User: How can a nanobody grip a site where acidic and basic side chains, well solvated by water, surround only a few nonpolar ones? The target is a D-isomer specific 2-hydroxyacid dehydrogenase catalytic domain-containing protein from Thermoprotei.

Target sequence: MIRVLITDKVHQSLIEVLEKNGFRVDYKPGIEASKLMKIIGEYDAIVVRSRTKVTREIIEAAKKLKLIARAGIGLDNIDLVAAR

Starting nanobody: QVQLVESGGGSVQAGGSLRLSCVASGDTGYIRRMGWFRQAPGKEREGVAALRTKDGRTYYADSVKGRFTVSLDNAKNTVYLQMNSLKPEDTALYYCAAVNSTGDVTIRVDDFDYWGQGTQVTVSA

The two are predicted to dock like this:
């Protein structure tokens, strides 16, 4: 099952859409960087807004991360960046 | 942020019944799973029962299956634990827990993010 981590506040509709498409969604708005480092290795995708910085250290800890998405304000636009 | 407040604990003789309640407040619309955990003196916290809020699917520890029932009243943001046929070994501090994560219903402590302060259940022989 594809696991998605959401680290910033988003509207429930984004979570519901992801759930309808069969993703496991872990919603942890405001998660601290130190905790993010500890858990990011469990996720296939991360959804962030401006608060969460996806640093080189986080990417290195994210052993199976395949997708980084940025949710837009107001219109729920998502910018996609494939993780290497 | 989610706050959880338990109530309904007390003392009862073996074979008796109690019903625990847990009221959730705050950002409750994001909660996907809720559960009950317990900790007896000198022991680690262990899972008792949990449910998924979307469809009410439940999971129980083997030690309580058939005796305890977890249920949810969405209108009141309240999860209940009906405890029947109580035994002295059920004596513990009972905690309510919640998490914003989709997935299978589990009773693993590490899968839950929000916790209440606990309510004491004491079962005398």
């Amino acid at each position: 099952m594809i696991r998605v981590l959401i680290t910033d506040k988003v509207h429930q509709s984004l979570i519901e859409v992801l759930e309808k498409n069969g993703f496991r969604v872990d919603y942890k708005p405001g998660i601290e960087a130190s905790k993010l480092m500890k858990i990011i290795g469990e996720y296939d995708a991360i959804v962030v807004r401006s608060r969460t910085k996806v640093t080189r250290e986080i990417i290195e800890a994210a052993k199976k991360l395949k997708l980084i998405a940025r949710a837009g304000i107001g219109l729920d636009n998502i910018d996609l960046v494939a993780a290497r | 942020q989610v706050q959880l407040v338990e109530s309904g604990g007390g003392s009862v003789q073996a074979g008796g019944s109690l019903r625990l309640s847990c009221v959730a407040s705050g950002d409750t619309g994001y909660i996907r799973r809720m559960g009950w955990f317990r900790q007896a003196p000198g022991k680690e916290r262990e899972g008792v029962a949990a449910l998924r809020t979307k469809d009410g699917r439940t999971y129980y520890a083997d030690s309580v299956k058939g005796r305890f029932t977890v249920s949810l009243d969405n209108a009141k943001n309240t999860v209940y634990l009906q405890m029947n046929s109580l035994k002295p070994e059920d004596t513990a501090l009972y905690y309510c827990a919640a998490v914003n994560s989709t997935g299978d219903v589990t009773i693993r402590v590490d899968d839950f993010d929000y916790w209440g302060q606990g309510t004491q259940v004491t079962v005398s022989a």

Model: It has to replace the displaced water with well-placed partners. All structures and outcomes here are predictions from a modeled interface, not measurements. The starting nanobody, our first baseline, has no reliable docking position. Numbering is sequential along each chain, without antibody conventions.

User: What comes of asparagine in place of Ser101, isoleucine in place of Thr102 and glutamine in place of Asp113, all in the binder's CDR3?

Model: The predicted effect is negative. Neither version docks convincingly, so contacts cannot explain it.

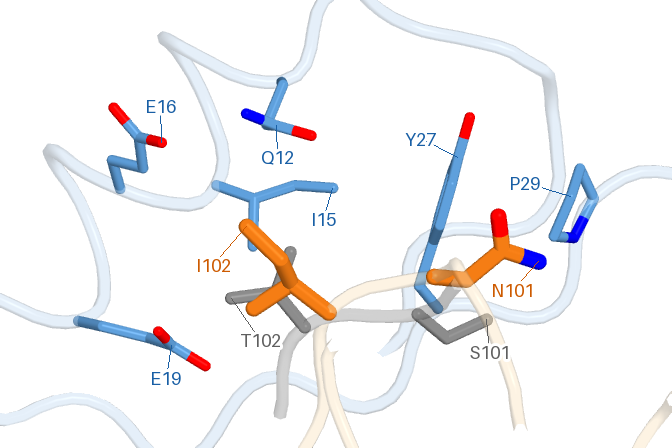
Mutations to Asn101 and Ile102 near target Gln12, Glu19 and Tyr27, the old binder laid onto the new pose, with old side chains gray, new ones orange and target residues blue. In every panel, a dashed line is a polar contact in that particular model; the text follows the consensus of the predictions, so the two can differ.

User: And phenylalanine in place of CDR1's Tyr30, threonine in place of Ser101 and glycine in place of Asp113?

Model: This is expected to be a weaker binder, again with no dependable pose to interpret.

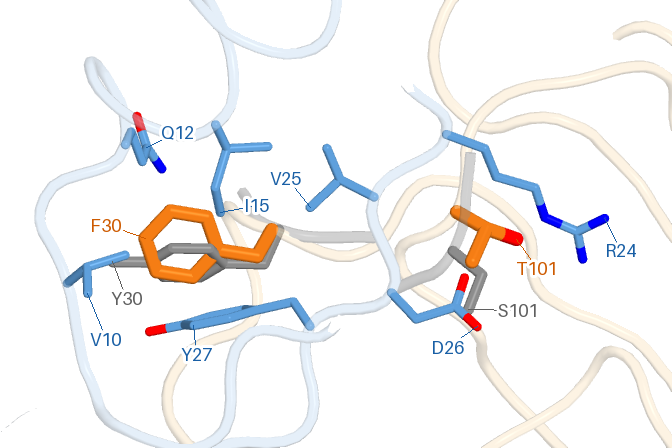
Mutations to Phe30 and Thr101 near target Val10, Ile15, Asp26 and Tyr27.

User: What about proline in place of CDR3's Asp104?

Model: The predicted effect is positive, making this the baseline. A credible pose appears, with Pro104 grazing target Arg24. So light a contact suggests that stiffening the loop, or removing a charge, matters more than packing.

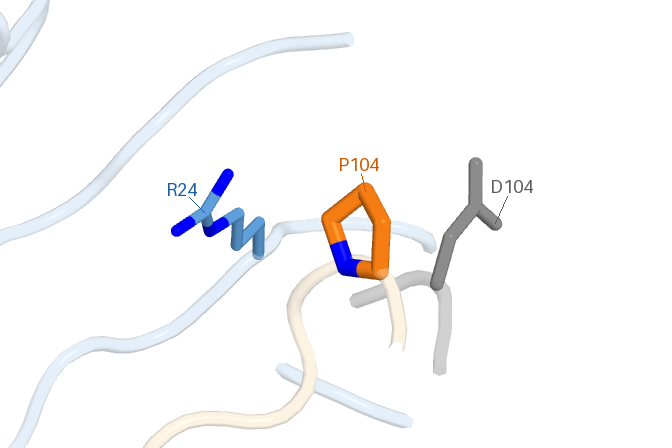
The mutation to Pro104 beside target Arg24.

User: Next, leucine in place of Gly29, methionine in place of Asn100 and glutamate in place of Asp113?

Model: A far weaker binder is expected, and the pose dissolves. In the baseline, Gly29 brushes target Gln12, Asn100 packs on target Tyr27 and hydrogen-bonds to its backbone, and Asp113 forms salt bridges with target Lys28 and Lys35. Any of the three mutations could be responsible.

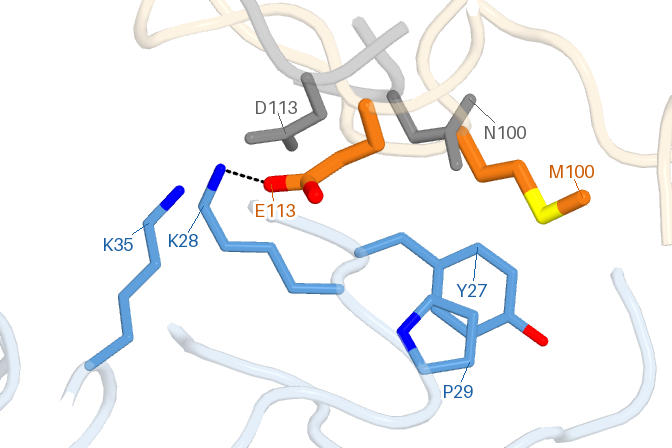
Mutations to Met100 and Glu113 near target Tyr27, Lys28 and Lys35.

User: Arginine in place of Tyr30, proline in place of Thr102 and leucine in place of Pro104?

Model: The predicted effect is strongly negative, with no reliable docking. Tyr30 normally lies against target Gln12, Ile15 and Tyr27 and hydrogen-bonds to the Val10 backbone. Arginine probably suits that partly nonpolar patch poorly, but the loop's proline also moves.

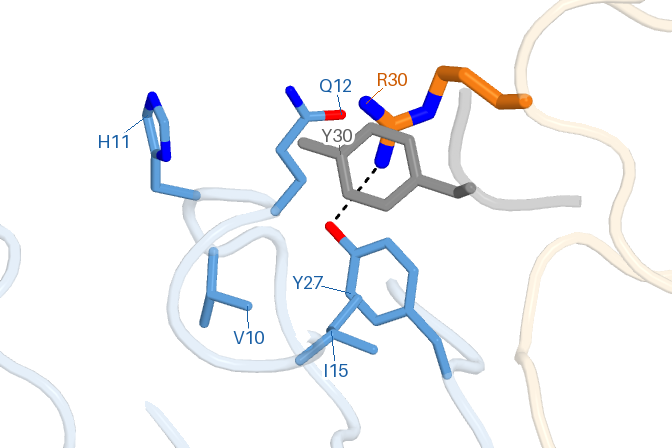
The mutation to Arg30 near target Val10, Gln12, Ile15 and Tyr27.

User: How does phenylalanine in place of Asn100 fare?

Model: The predicted effect is about neutral, so the baseline stays. The hydrogen bonds to target Tyr27 disappear, while the ring packs against both Tyr27 and Pro29. Added packing seems to offset the lost bonds.

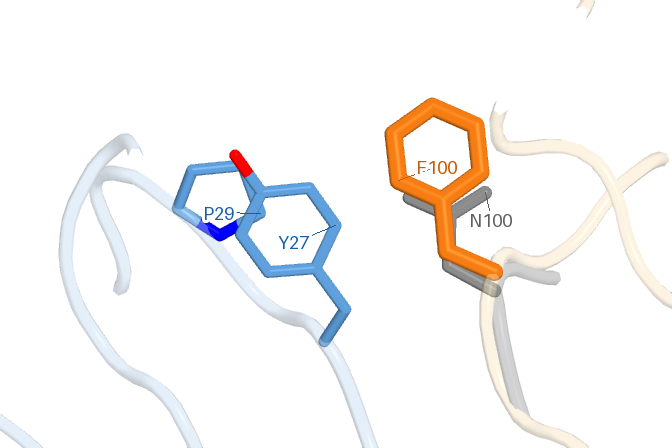
The mutation to Phe100 beside target Tyr27 and Pro29.

User: Now glutamine in place of Arg33, asparagine in place of Thr102 and threonine in place of Gly103?

Model: This is expected to be a stronger binder and becomes the baseline. Arg33 sits near target Arg24, a likely repulsion, whereas Gln33 makes no lasting contact. Thr102 only skims the target, but Asn102 packs against its Glu19 and hydrogen-bonds to the backbone of its Phe23 and Val25. Thr103 rests on target Arg24. Each could contribute.

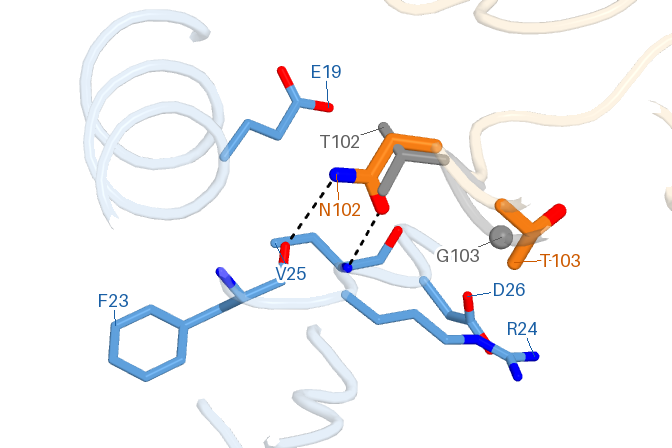
Mutations to Asn102 and Thr103 near target Glu19, Phe23, Arg24 and Val25.

User: Then serine in place of Asn102, glycine in place of Thr103 and leucine in place of Val105?

Model: The predicted effect is positive, and all three carry forward. Ser102 loses the bond to target Phe23 but pairs backbone to backbone with Val25. Gly103 hardly reaches target Arg24, and neither residue at 105 steadily touches the target. The contacts leave the gain unclear.

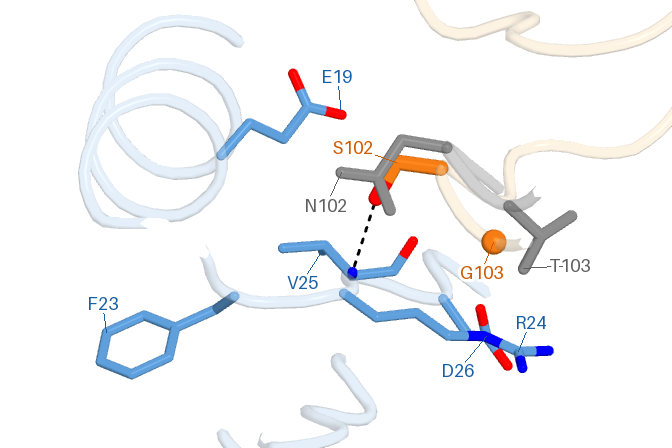
Mutations to Ser102 and Gly103 near target Glu19, Arg24 and Val25.

User: What does asparagine in place of Ser102 do alone?

Model: It gives a new baseline, expected to be a stronger binder. Asn102 again bonds to the backbone of both target Phe23 and Val25, probably because its amide reaches farther than a hydroxyl. The previous step's gain therefore seems to come from Gly103, Leu105 or both.

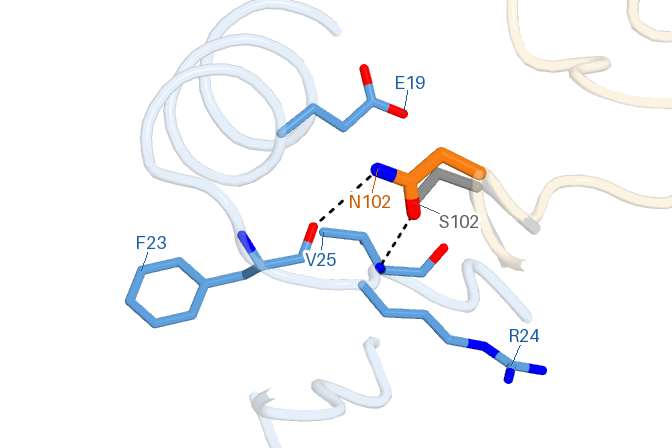
The mutation to Asn102 near target Glu19, Phe23 and Val25.

User: And tyrosine in place of Asn102?

Model: The predicted effect is sharply negative. No trustworthy pose remains, suggesting that a bulky ring cannot fit where the amide meets the target backbone.

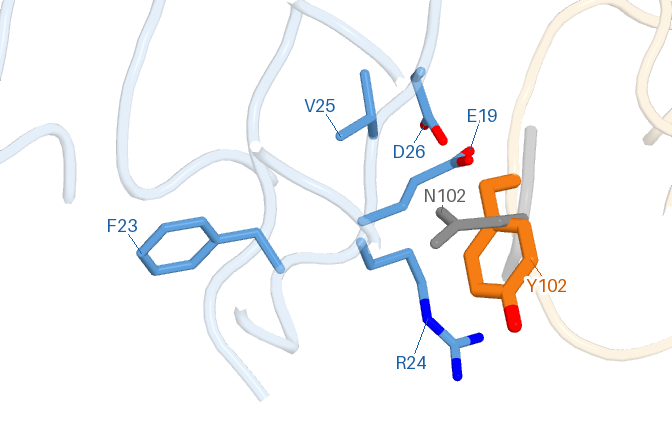
The mutation to Tyr102 near target Glu19, Phe23 and Val25.

User: Aspartate in place of Ser101, tyrosine in place of Gly103 and phenylalanine in place of Tyr114?

Model: Expect a much weaker binder, without a settled pose. Ser101 hydrogen-bonds to target Asp26, which aspartate would likely repel. Tyr103 may also crowd the loop, and the mutation at 114 cannot be judged separately.

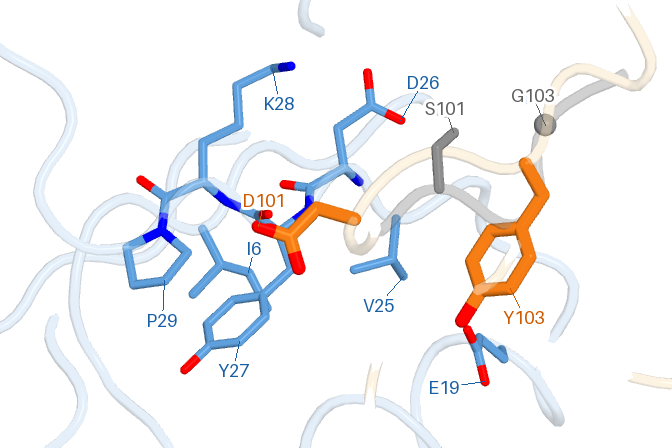
Mutations to Asp101 and Tyr103 near target Val25, Asp26 and Tyr27, laid onto the earlier design's pose.

User: What of leucine in place of Asn100, threonine in place of Gly103 and glutamate in place of Val109?

Model: The predicted effect is heavily negative, and docking becomes uncertain. Leucine lacks the amide for bonding to target Tyr27 and may not compensate as phenylalanine seems to. However, Thr103 or the new charge at 109, a position without steady target contact, could also matter.

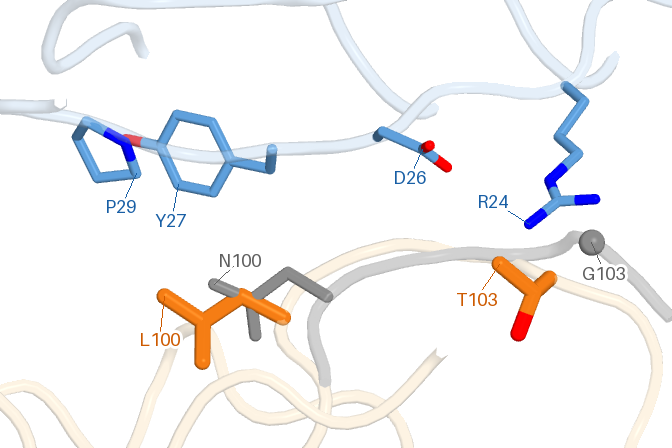
Mutations to Leu100 and Thr103 near target Arg24, Tyr27 and Pro29.

User: Valine in place of Tyr114?

Model: A weaker binder is expected. A light touch on target Pro29 vanishes, and Asn100 loses a hydrogen bond to target Tyr27, although Asn102 gains backbone pairing with target Val25. Tyr114 may help position CDR3.

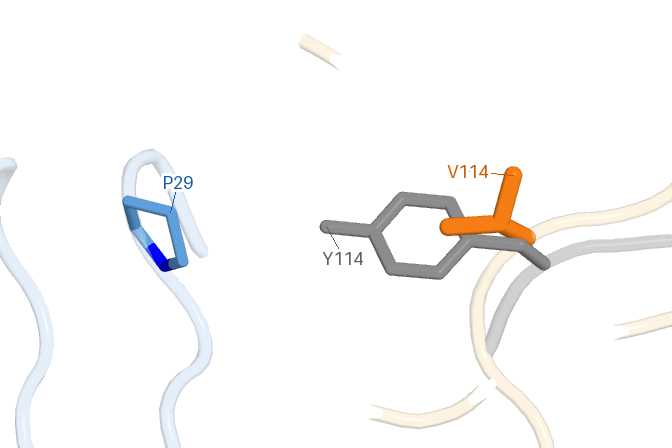
The mutation to Val114 near target Pro29.

User: How about asparagine in place of Arg32, tyrosine in place of Asp113 and glutamine in place of Tyr114?

Model: The predicted effect is strongly negative. The salt bridges from Arg32 to target Glu19 and from Asp113 to the target lysines go. The binder shifts, and Tyr30 and Asn100 each lose a hydrogen bond. New contacts, including Tyr113 against target Lys28, Pro29 and Ile31, apparently cannot compensate.

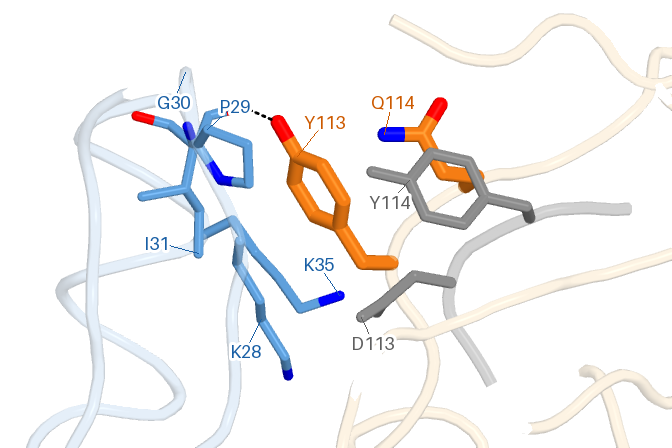
Mutations to Tyr113 and Gln114 near target Lys28, Pro29, Ile31 and Lys35.

User: Asparagine in place of Tyr30, glutamine in place of Arg32 and valine in place of Tyr114?

Model: This is expected to be a far weaker binder. Asn30 merely brushes target Gln12, Gln32 reduces the salt bridge with target Glu19 to a hydrogen bond, and the pose shifts. Val114 alone costs less, which implicates the CDR1 pair too.

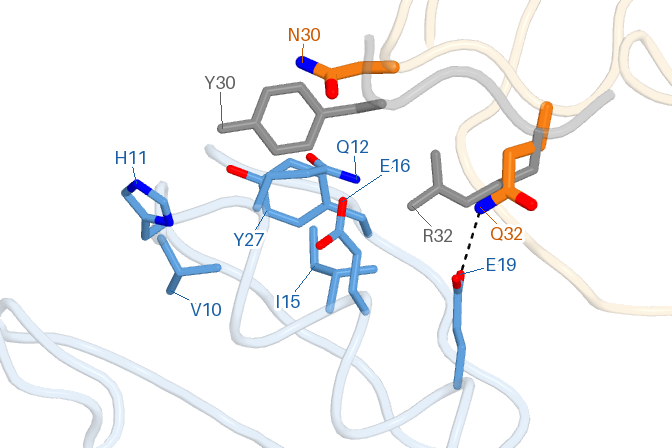
Mutations to Asn30 and Gln32 near target Gln12, Ile15, Glu19 and Tyr27.

User: Glutamate in place of Asn102?

Model: The predicted effect is negative and large, with no credible pose left. Glutamate is longer, cannot donate the amide's hydrogen bonds and would put negative charge beside target Glu19, all plausible causes.

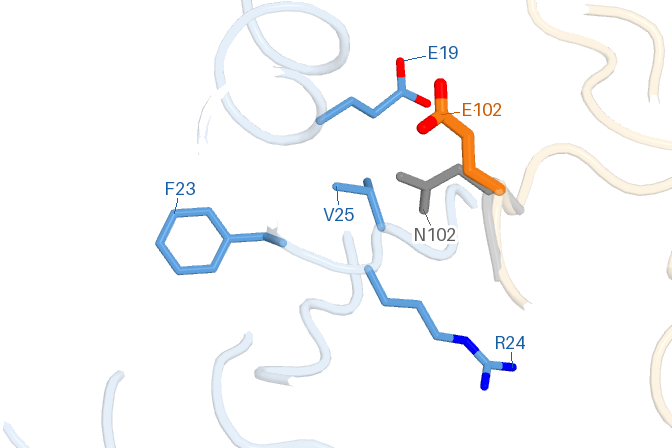
The mutation to Glu102 near target Glu19, Phe23 and Val25, laid onto the earlier design's pose.

User: Valine in place of Tyr30, arginine in place of Asn100 and glycine in place of Asn102?

Model: A much weaker binder is expected, and it finds no reliable position. Three side chains that hydrogen-bond to the target backbone change together, so their separate costs are unknown.

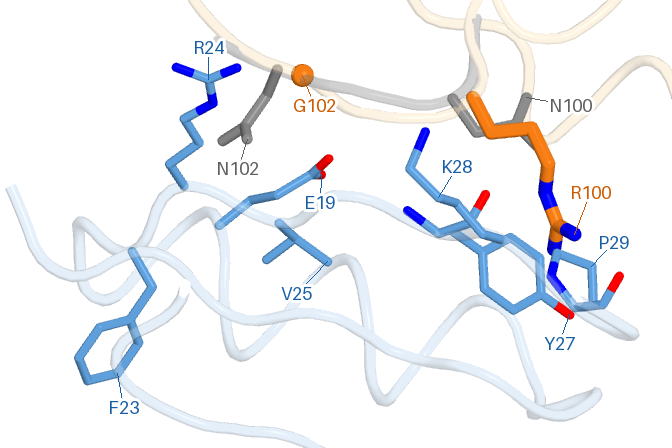
Mutations to Arg100 and Gly102 near target Glu19, Val25 and Tyr27, laid onto the earlier design's pose.

User: And phenylalanine in place of Asn100, glycine in place of Asn102 and lysine in place of Pro104?

Model: Here the predicted effect is markedly negative. Phe100 again packs on target Tyr27 and Pro29, Gly102 makes only backbone pairing with target Val25, and Lys104 grazes target Arg24, where proline packs. Since Phe100 is neutral in an earlier baseline, the missing amide at 102 and the flexible, positive Lys104 are likelier causes.

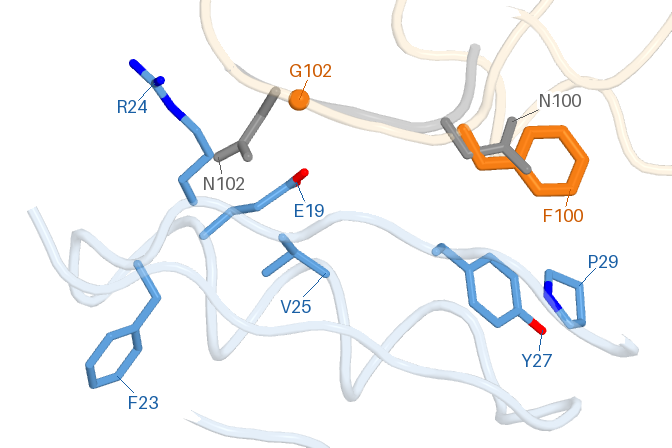
Mutations to Phe100 and Gly102 near target Glu19, Val25, Tyr27 and Pro29.

User: Which design is best overall?

Model: The one from the ninth step, carrying Gln33, Asn102, Pro104 and Leu105. It docks confidently and is expected to be a far stronger binder than the start.

Final sequence: QVQLVESGGGSVQAGGSLRLSCVASGDTGYIRQMGWFRQAPGKEREGVAALRTKDGRTYYADSVKGRFTVSLDNAKNTVYLQMNSLKPEDTALYYCAAVNSNGPLTIRVDDFDYWGQGTQVTVSA

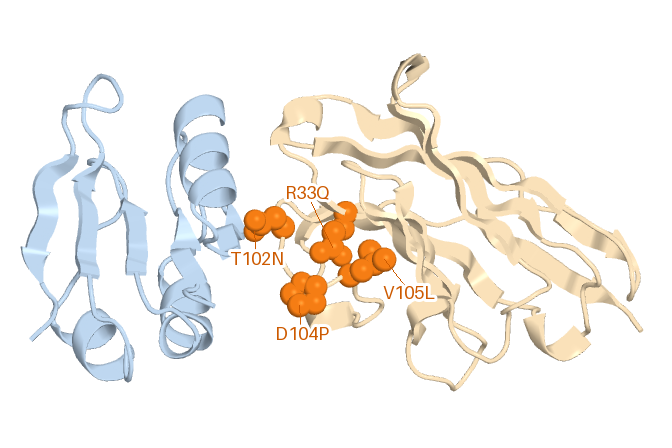
The final complex, with the target pale blue, the binder pale orange and side chains that differ from the start as orange spheres.

User: What does this target want from a binder?

Model: The predictions favor small polar CDR3 side chains along the target's strand: Asn100 at Tyr27, Ser101 at Asp26, and Asn102 at the backbone of Phe23 and Val25. Phenylalanine can serve at 100, at least in one background. Binder Pro104 packs on target Arg24, and binder Tyr114 appears to support the loop.

Around these, the favored design sets aromatic Tyr30 against target Gln12, Ile15 and Tyr27, positive Arg32 against target Glu19, and negative Asp113 against target Lys28 and Lys35, though none of these three is mutated alone. The predictions most clearly disfavor tyrosine or glutamate at 102, aspartate at 104 and valine at 114. More tentatively, they argue against giving up the salt bridges or placing like charges beside target Arg24 and Asp26.